# Designing a minibinder against a Streptomyces tautomerase

The target is a 4-oxalocrotonate tautomerase family protein from Streptomyces, or possibly one domain of it. Its binding site combines an exposed strand near the N-terminus, the helix beside it and several outlying residues.

Target sequence: MPVVTVDWWKGNDRQKRADLVGELTTTVARIAGCPREAVTVLVRDVEQDHWGRGGVLADTPAAEPAAPVPVPEDAEPVLARRP

Starting design, a 94-residue minibinder: GEVSAVVNGGAAYAILRVHFDPDDPLSPERKREVLVAALAIFASMGAERLTDPEQRRRMEEAVDELQAILLRHPPDRDTVEIELDANGNITIRA

Co-folded model of the target and the binder:
Amino acid sequence: MPVVTVDWWKGNDRQKRADLVGELTTTVARIAGCPREAVTVLVRDVEQDHWGRGGVLADTPAAEPAAPVPVPEDAEPVLARRP
Amino acid sequence: GEVSAVVNGGAAYAILRVHFDPDDPLSPERKREVLVAALAIFASMGAERLTDPEQRRRMEEAVDELQAILLRHPPDRDTVEIELDANGNITIRA
């Protein structure tokens, strides 16, 4: 049966979590053709000092606010933000 | 196929993963439909945190582009990851 996991920074209230869980459950059950009870959604609150990317914790203050890019070799999102 | 894009410059604030059941296989088209719908839900959640209309528009454009990529590169993994960062940038690893 499908399992959906969500890890997010702590700070979202119970209602936002319930809305997310409900929407994901309904949508996944409909598309997969299974009863809602067959869909599991796990939501985990993660403290920012438990969230690391590129060797840096999410609660690390920026040493310099992003000046708008000097134009490095496409440090902008690699994902195509345009259709 | 794998759809991958990484936003450099923002910390991730949410990651959604879909784990398909290998013992109850969905067709690649059904998996794609799940991911397209999950992406829309996840992006709507992230858009609520954006107050800048330009960032909101960029997120909507990114969602449209990612959905188009998924149509051309259907997932063939049992686990797919969608990441949303604090700037509204989205990454999919399928």

Nothing here has been made or measured; all structures and binding effects are computed predictions.

The binder's second strand pairs with the target's Val3 to Trp9, and its first helix lies against the target's helix. Each mutant is built on the current lead, initially the starting design, and compared with it.

## 1. V18Y

Problem: Binder Val18, in the pairing strand, only grazes target Val3. What does V18Y do?

Solution: Predicted affinity falls steeply, and the swap is dropped. No reliable binding pose emerges. The large ring may not fit where a compact, strand-friendly valine does.

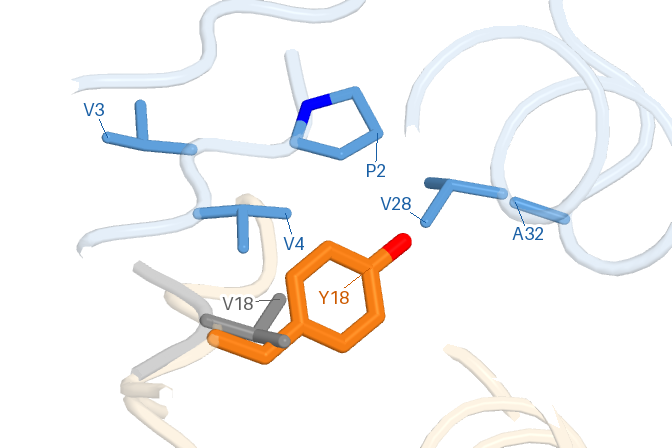
V18Y near target Pro2, Val3 and Val4, with the old side chain gray, the new one orange and target residues blue. Dashes in these pictures mark polar contacts in a single prediction; a bond that most other predictions lack is treated as absent in the text.

## 2. N89L

Problem: Binder Asn89, in the fourth strand, makes no lasting target contact. How does N89L fare?

Solution: Predicted affinity is essentially unchanged, so the current lead stays. The pose moves, but leucine also finds no partner, probably leaving its hydrophobic surface unused.

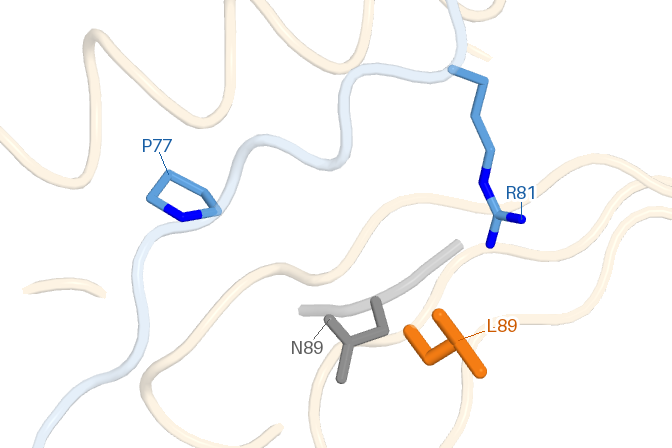
N89L with target Pro77 and Arg81.

## 3. E65R

Problem: Binder Glu65, in the second helix, has no stable contact with the target. What follows when E65R reverses its charge?

Solution: Predicted affinity rises sharply, and this mutant becomes the current lead. Arg65 has no stable contact either, but the binder repositions. Its His19 now packs against and hydrogen-bonds to target Thr5, and its Arg30 meets target Ile31. The benefit seems indirect, perhaps from better seating of the strand and helix.

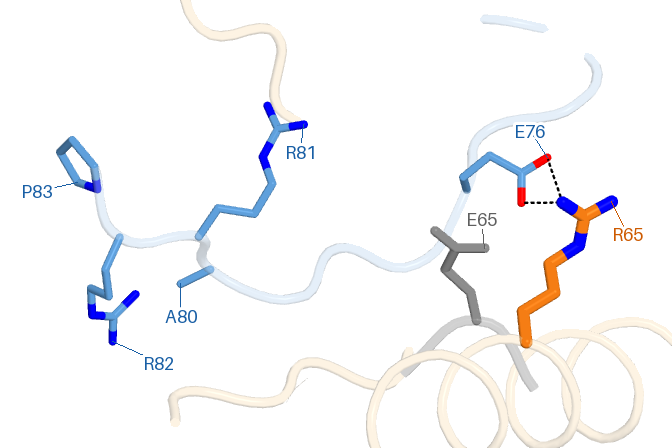
E65R with target Glu76, Arg81 and Arg82.

## 4. D24S

Problem: Binder Asp24 sits in a loop and brushes target Met1. What is the effect of D24S?

Solution: The mutant comes out far behind in the prediction and is discarded. Serine makes no lasting contact, and binder His19 stops packing against target Thr5. Aspartate may shape the loop or complement the target's positive N-terminus.

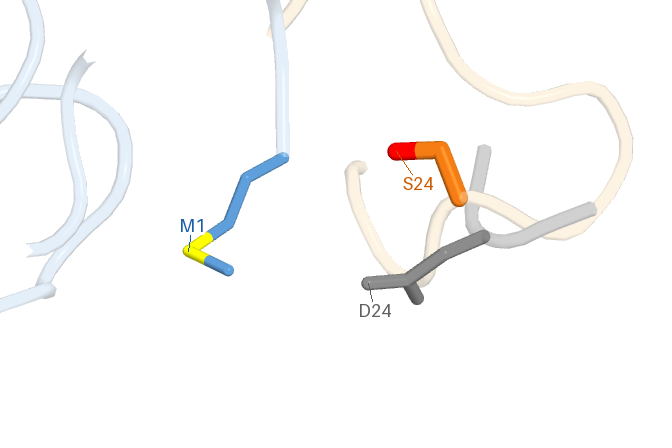
D24S beside target Met1.

## 5. L16Q+E83Y

Problem: In the pairing strand, binder Leu16 rests against target Val4, Val6 and Leu24. Binder Glu83, in the third strand, forms a salt bridge with target Arg53. How does L16Q+E83Y compare?

Solution: Predicted affinity falls a long way, and neither swap is kept. Gln16 still meets both valines but not Leu24, Tyr83 has no steady partner, and binder His19 loses target Thr5. A polar amide in a hydrophobic patch and a broken salt bridge could each be costly; this mutant cannot separate them.

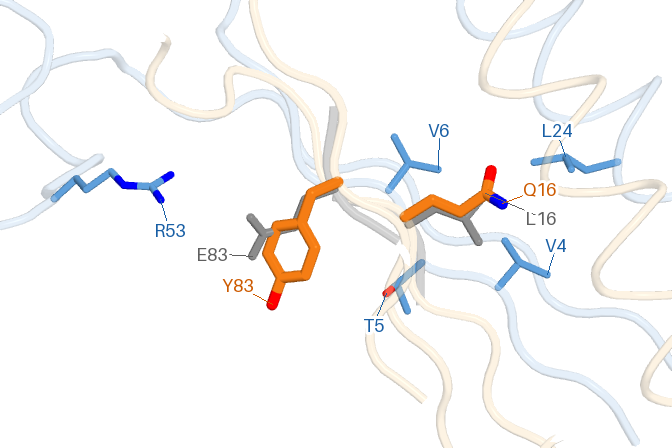
L16Q+E83Y with target Val4, Val6, Leu24 and Arg53.

## 6. I90K

Problem: Binder Ile90, in the fourth strand, has no regular target partner. What happens with I90K?

Solution: The current lead stays, as predicted affinity falls heavily. Lys90 also makes no steady contact. In a shifted pose, binder Leu16 leaves target Val4 and Val6, and binder Ala12 loses its backbone hydrogen bond to target Trp51. New packing by binder Val18 and Phe42 does not compensate. The charge may disturb the binder's own hydrophobic core.

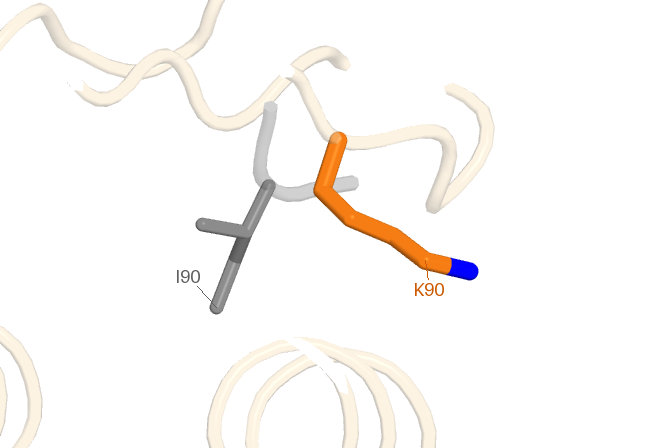
I90K, with the old binder overlaid on the new pose and no target residue near enough to draw.

## 7. A11L

Problem: Binder Ala11, in the loop before the pairing strand, makes no persistent target contact. Where does A11L land?

Solution: It lands far behind in the prediction and is set aside. Leucine reaches target Ala58, and binder Ala86 meets target Trp9. However, the pose changes, separating binder His19 from target Thr5 and binder Ile41 from target Thr27. The branched side chain may gain its contact at the expense of the wider fit.

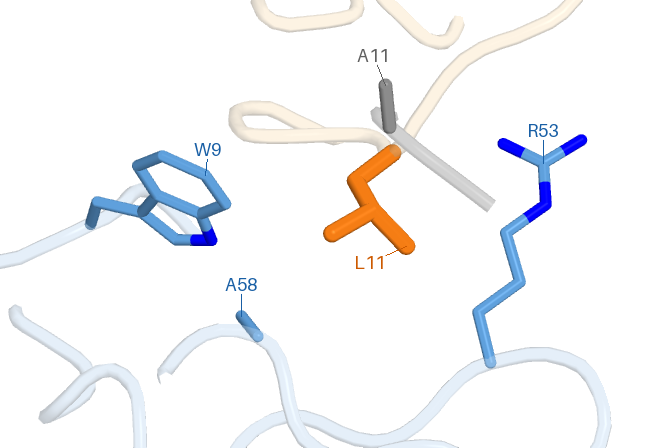
A11L with target Trp9, Arg53 and Ala58.

## 8. I92A

Problem: Binder Ile92, in the fourth strand, leans on Leu79 in the target's tail. What does trimming it with I92A do?

Solution: Predicted affinity falls, and isoleucine is retained. Alanine loses Leu79, and the pose shifts so that binder Leu16 leaves target Val4, Val6 and Leu24, although binder Phe42, Met45 and Arg49 gain contacts. Isoleucine's bulk probably supports both the tail contact and the binder's packing.

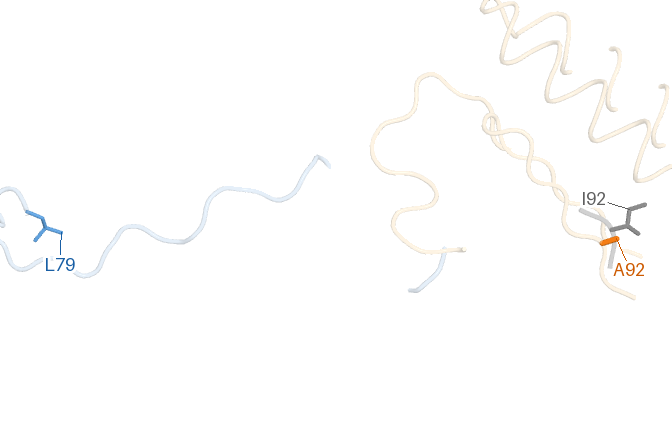
I92A beside target Leu79.

## 9. A14S

Problem: Binder Ala14, in the pairing strand, sits against target Trp8. How does adding a hydroxyl through A14S play out?

Solution: This mutant finishes far behind in the prediction and is not kept. Serine still touches Trp8, but the pose moves: target Trp51 gains packing from binder Tyr13 and loses its hydrogen bond to binder Ala12. The hydroxyl may be costly to bury against the aromatic ring.

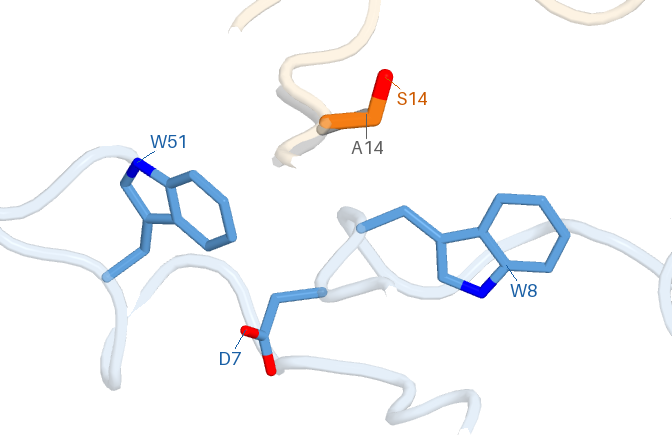
A14S with target Asp7, Trp8 and Trp51.

## 10. R17G

Problem: Binder Arg17 pairs its backbone with target Thr5 and forms a salt bridge with target Asp7, but lies near the like-charged target Arg44. What is the net effect of R17G?

Solution: Predicted affinity falls, so arginine stays. Glycine preserves the backbone bond while removing both attraction and repulsion. As the pose shifts, binder Leu16 loses its hydrophobic partners, though binder Val34, Phe42 and Arg49 gain contacts. The salt bridge may outweigh the repulsion, and flexible glycine may also loosen the strand.

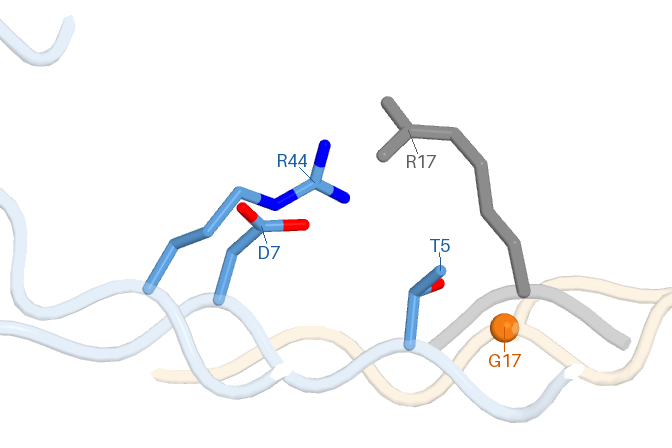
R17G with target Thr5, Asp7 and Arg44.

## 11. Y13T+R58I

Problem: Binder Tyr13 both packs against target Trp9 and pairs with its backbone. Binder Arg58, in the second helix, has no steady target contact. How does Y13T+R58I do?

Solution: A large fall in predicted affinity rules out the pair. Thr13 keeps both interactions with Trp9, and Ile58 gains none. Binder His19 and Arg30 stop packing against target Thr5 and Ile31, respectively. Threonine may cover the tryptophan less well, but either swap could be responsible.

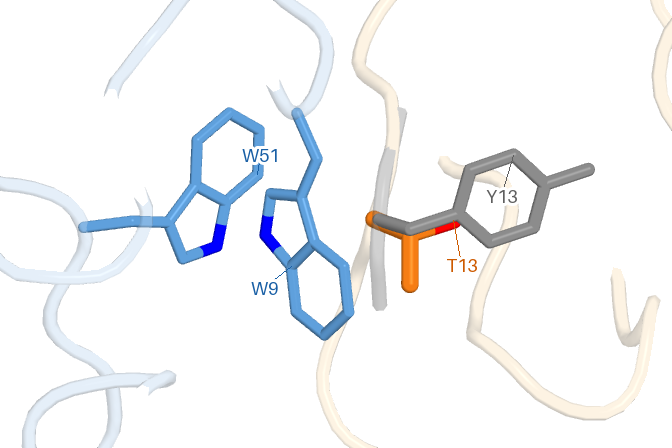
Y13T with target Trp9 and Trp51.

## 12. H19Q

Problem: Binder His19 pairs with the backbone of target Val3, packs against Val3 and Thr5, and hydrogen-bonds to Thr5. What does H19Q change?

Solution: Predicted affinity falls sharply, leaving the current lead in place. Glutamine keeps only the backbone bond. The shifted binder gains a bond from its Ala12 to target Trp9, but loses its Arg17 salt bridge and its Arg30 contact with target Ile31. Histidine's rigid ring probably seats this end of the strand better than a flexible amide.

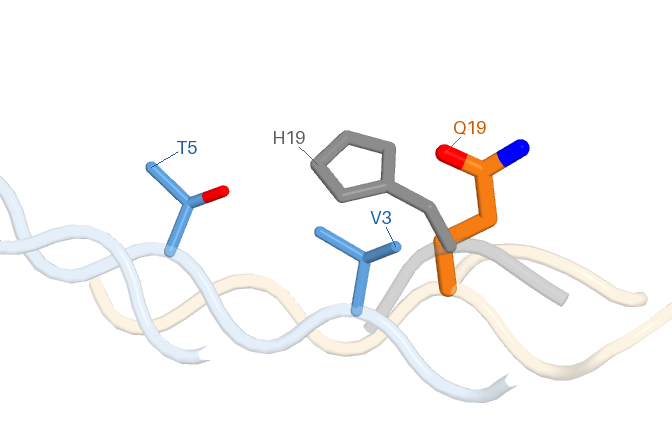
H19Q with target Val3 and Thr5.

## 13. Y13L+L66M

Problem: Binder Tyr13 lies against target Trp9, while binder Leu66, in the second helix, touches target Pro77. What comes of Y13L+L66M?

Solution: The pair comes out far behind in the prediction and is dropped. Leu13 retains its packing and backbone bond with Trp9, but Met66 loses Pro77. In the altered pose, binder Ala12 trades its hydrogen bond with target Trp51 for one with Trp9, and binder His19 loses target Thr5. Either the missing ring or the lost proline contact might contribute.

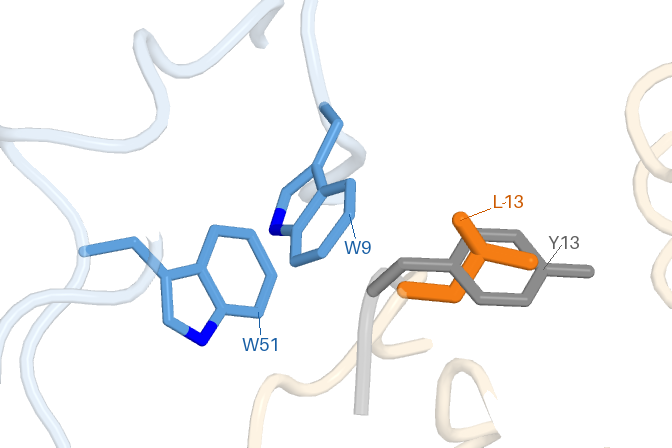
Y13L, from the double mutant, with target Trp9 and Trp51.

## 14. Y13L

Problem: How does Y13L fare alone, replacing the binder ring that rests on target Trp9?

Solution: Predicted affinity falls steeply, and tyrosine stays. This swap is therefore enough for a large loss without L66M. Leucine keeps both Trp9 interactions, but the pose shifts, costing the bond between binder Ala12 and target Trp51 and the packing of binder His19 against target Thr5. Together with the threonine mutant, this suggests that a broad aromatic face suits Trp9 better than a smaller side chain.

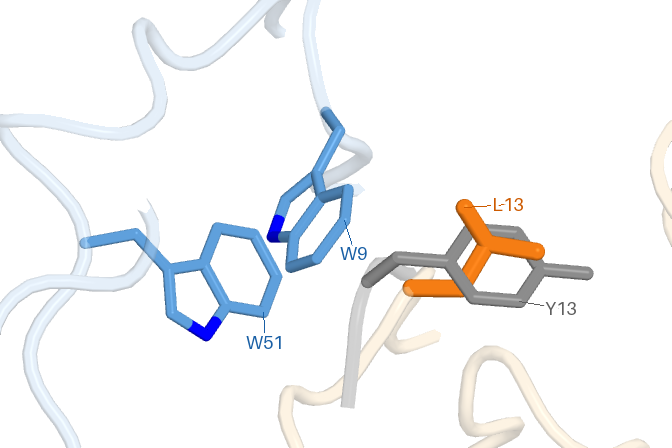
Y13L with target Trp9 and Trp51.

## 15. V7R

Problem: Binder Val7, in a loop, makes only glancing contact with target Val69. What does V7R bring?

Solution: The mutant comes out ahead in the prediction and becomes the current lead. Arg7 has no steady target partner. Elsewhere, binder Ala12 and Met45 gain backbone hydrogen bonds to target Trp9 and Lys16, respectively, and binder Phe20 meets target Pro2. The effect looks indirect, and the contacts do not reveal how arginine causes it.

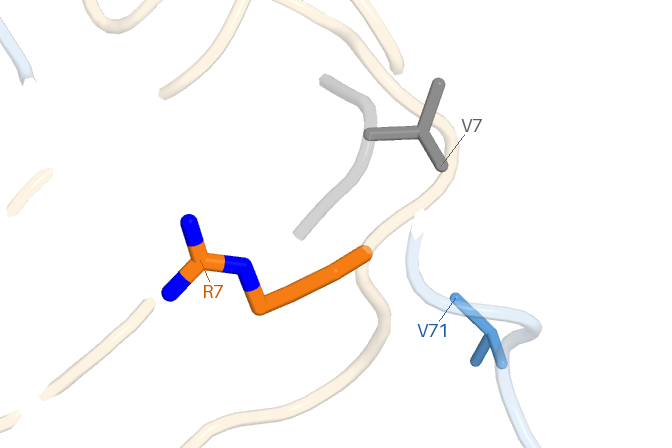
V7R near target Val71, with the old binder overlaid on the new pose.

## 16. A11Q+L26I

Problem: In the binder's loops, Ala11 has no lasting target contact and Leu26 rests on target Ala32. How does A11Q+L26I compare?

Solution: Predicted affinity rises, and both swaps are kept. Gln11 packs against target Trp9 and Ala58, while Ile26 holds on to Ala32. The pose shifts: binder Ala12 loses its bond to Trp9, and binder His19 loses its packing on target Val3 and its bond to Thr5. Unbranched, polar glutamine may suit this edge better than leucine did, but neither swap can be credited alone.

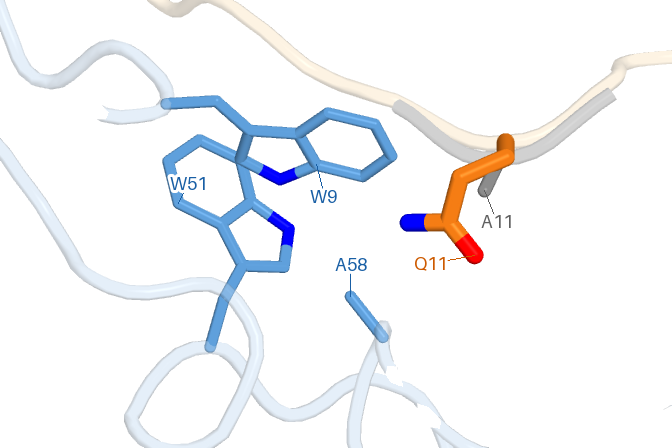
A11Q with target Trp9, Trp51 and Ala58.

## The final design

The best design overall carries V7R+A11Q+L26I+E65R. It comes out far ahead of the start in the prediction, with a confidently modelled interface.

Final sequence: GEVSAVRNGGQAYAILRVHFDPDDPISPERKREVLVAALAIFASMGAERLTDPEQRRRMEEAVDRLQAILLRHPPDRDTVEIELDANGNITIRA

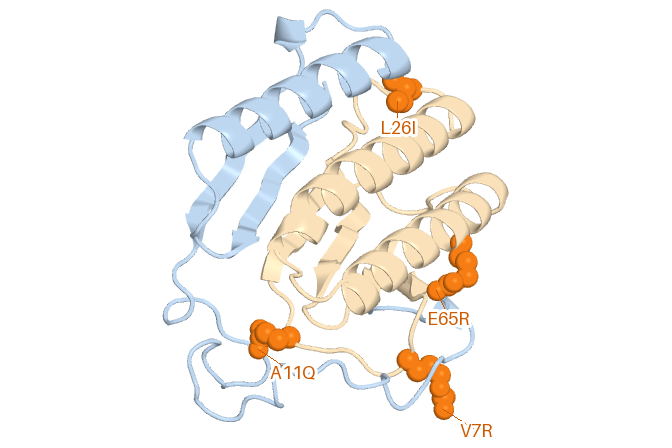
The final complex, with the target pale blue, the binder pale orange and side chains that differ from the start as orange spheres.

## What this target wants

The predictions favor a binder strand that pairs with target Val3, Thr5, Asp7 and Trp9 through binder positions 19, 17, 15 and 13. Along it, they favor aromatic Tyr13 against target Trp9, small nonpolar Ala14 against Trp8, and positive Arg17 opposite Asp7. Hydrophobic Leu16 covers the target's Val4, Val6 and Leu24. Compact valine is preferred at binder position 18 and histidine at 19, although histidine's bond to target Thr5 appears dispensable.

Beside the strand, the modelled binder meets the target's helix with nonpolar Ile26, Val34, Ile41 and Met45. Binder Glu48 and Glu83 form salt bridges with target Lys16 and Arg53, respectively. Arginines at binder positions 7 and 65 are favored despite lacking steady contacts, as is Gln11 in combination with Ile26.

The predictions argue against removing the binder's ring at 13, adding polarity at 14, or placing glycine at 17, tyrosine at 18 or leucine at 11. They also favor keeping binder Asp24, Ile90 and Ile92, which touch the target little but may hold the binding surface in shape.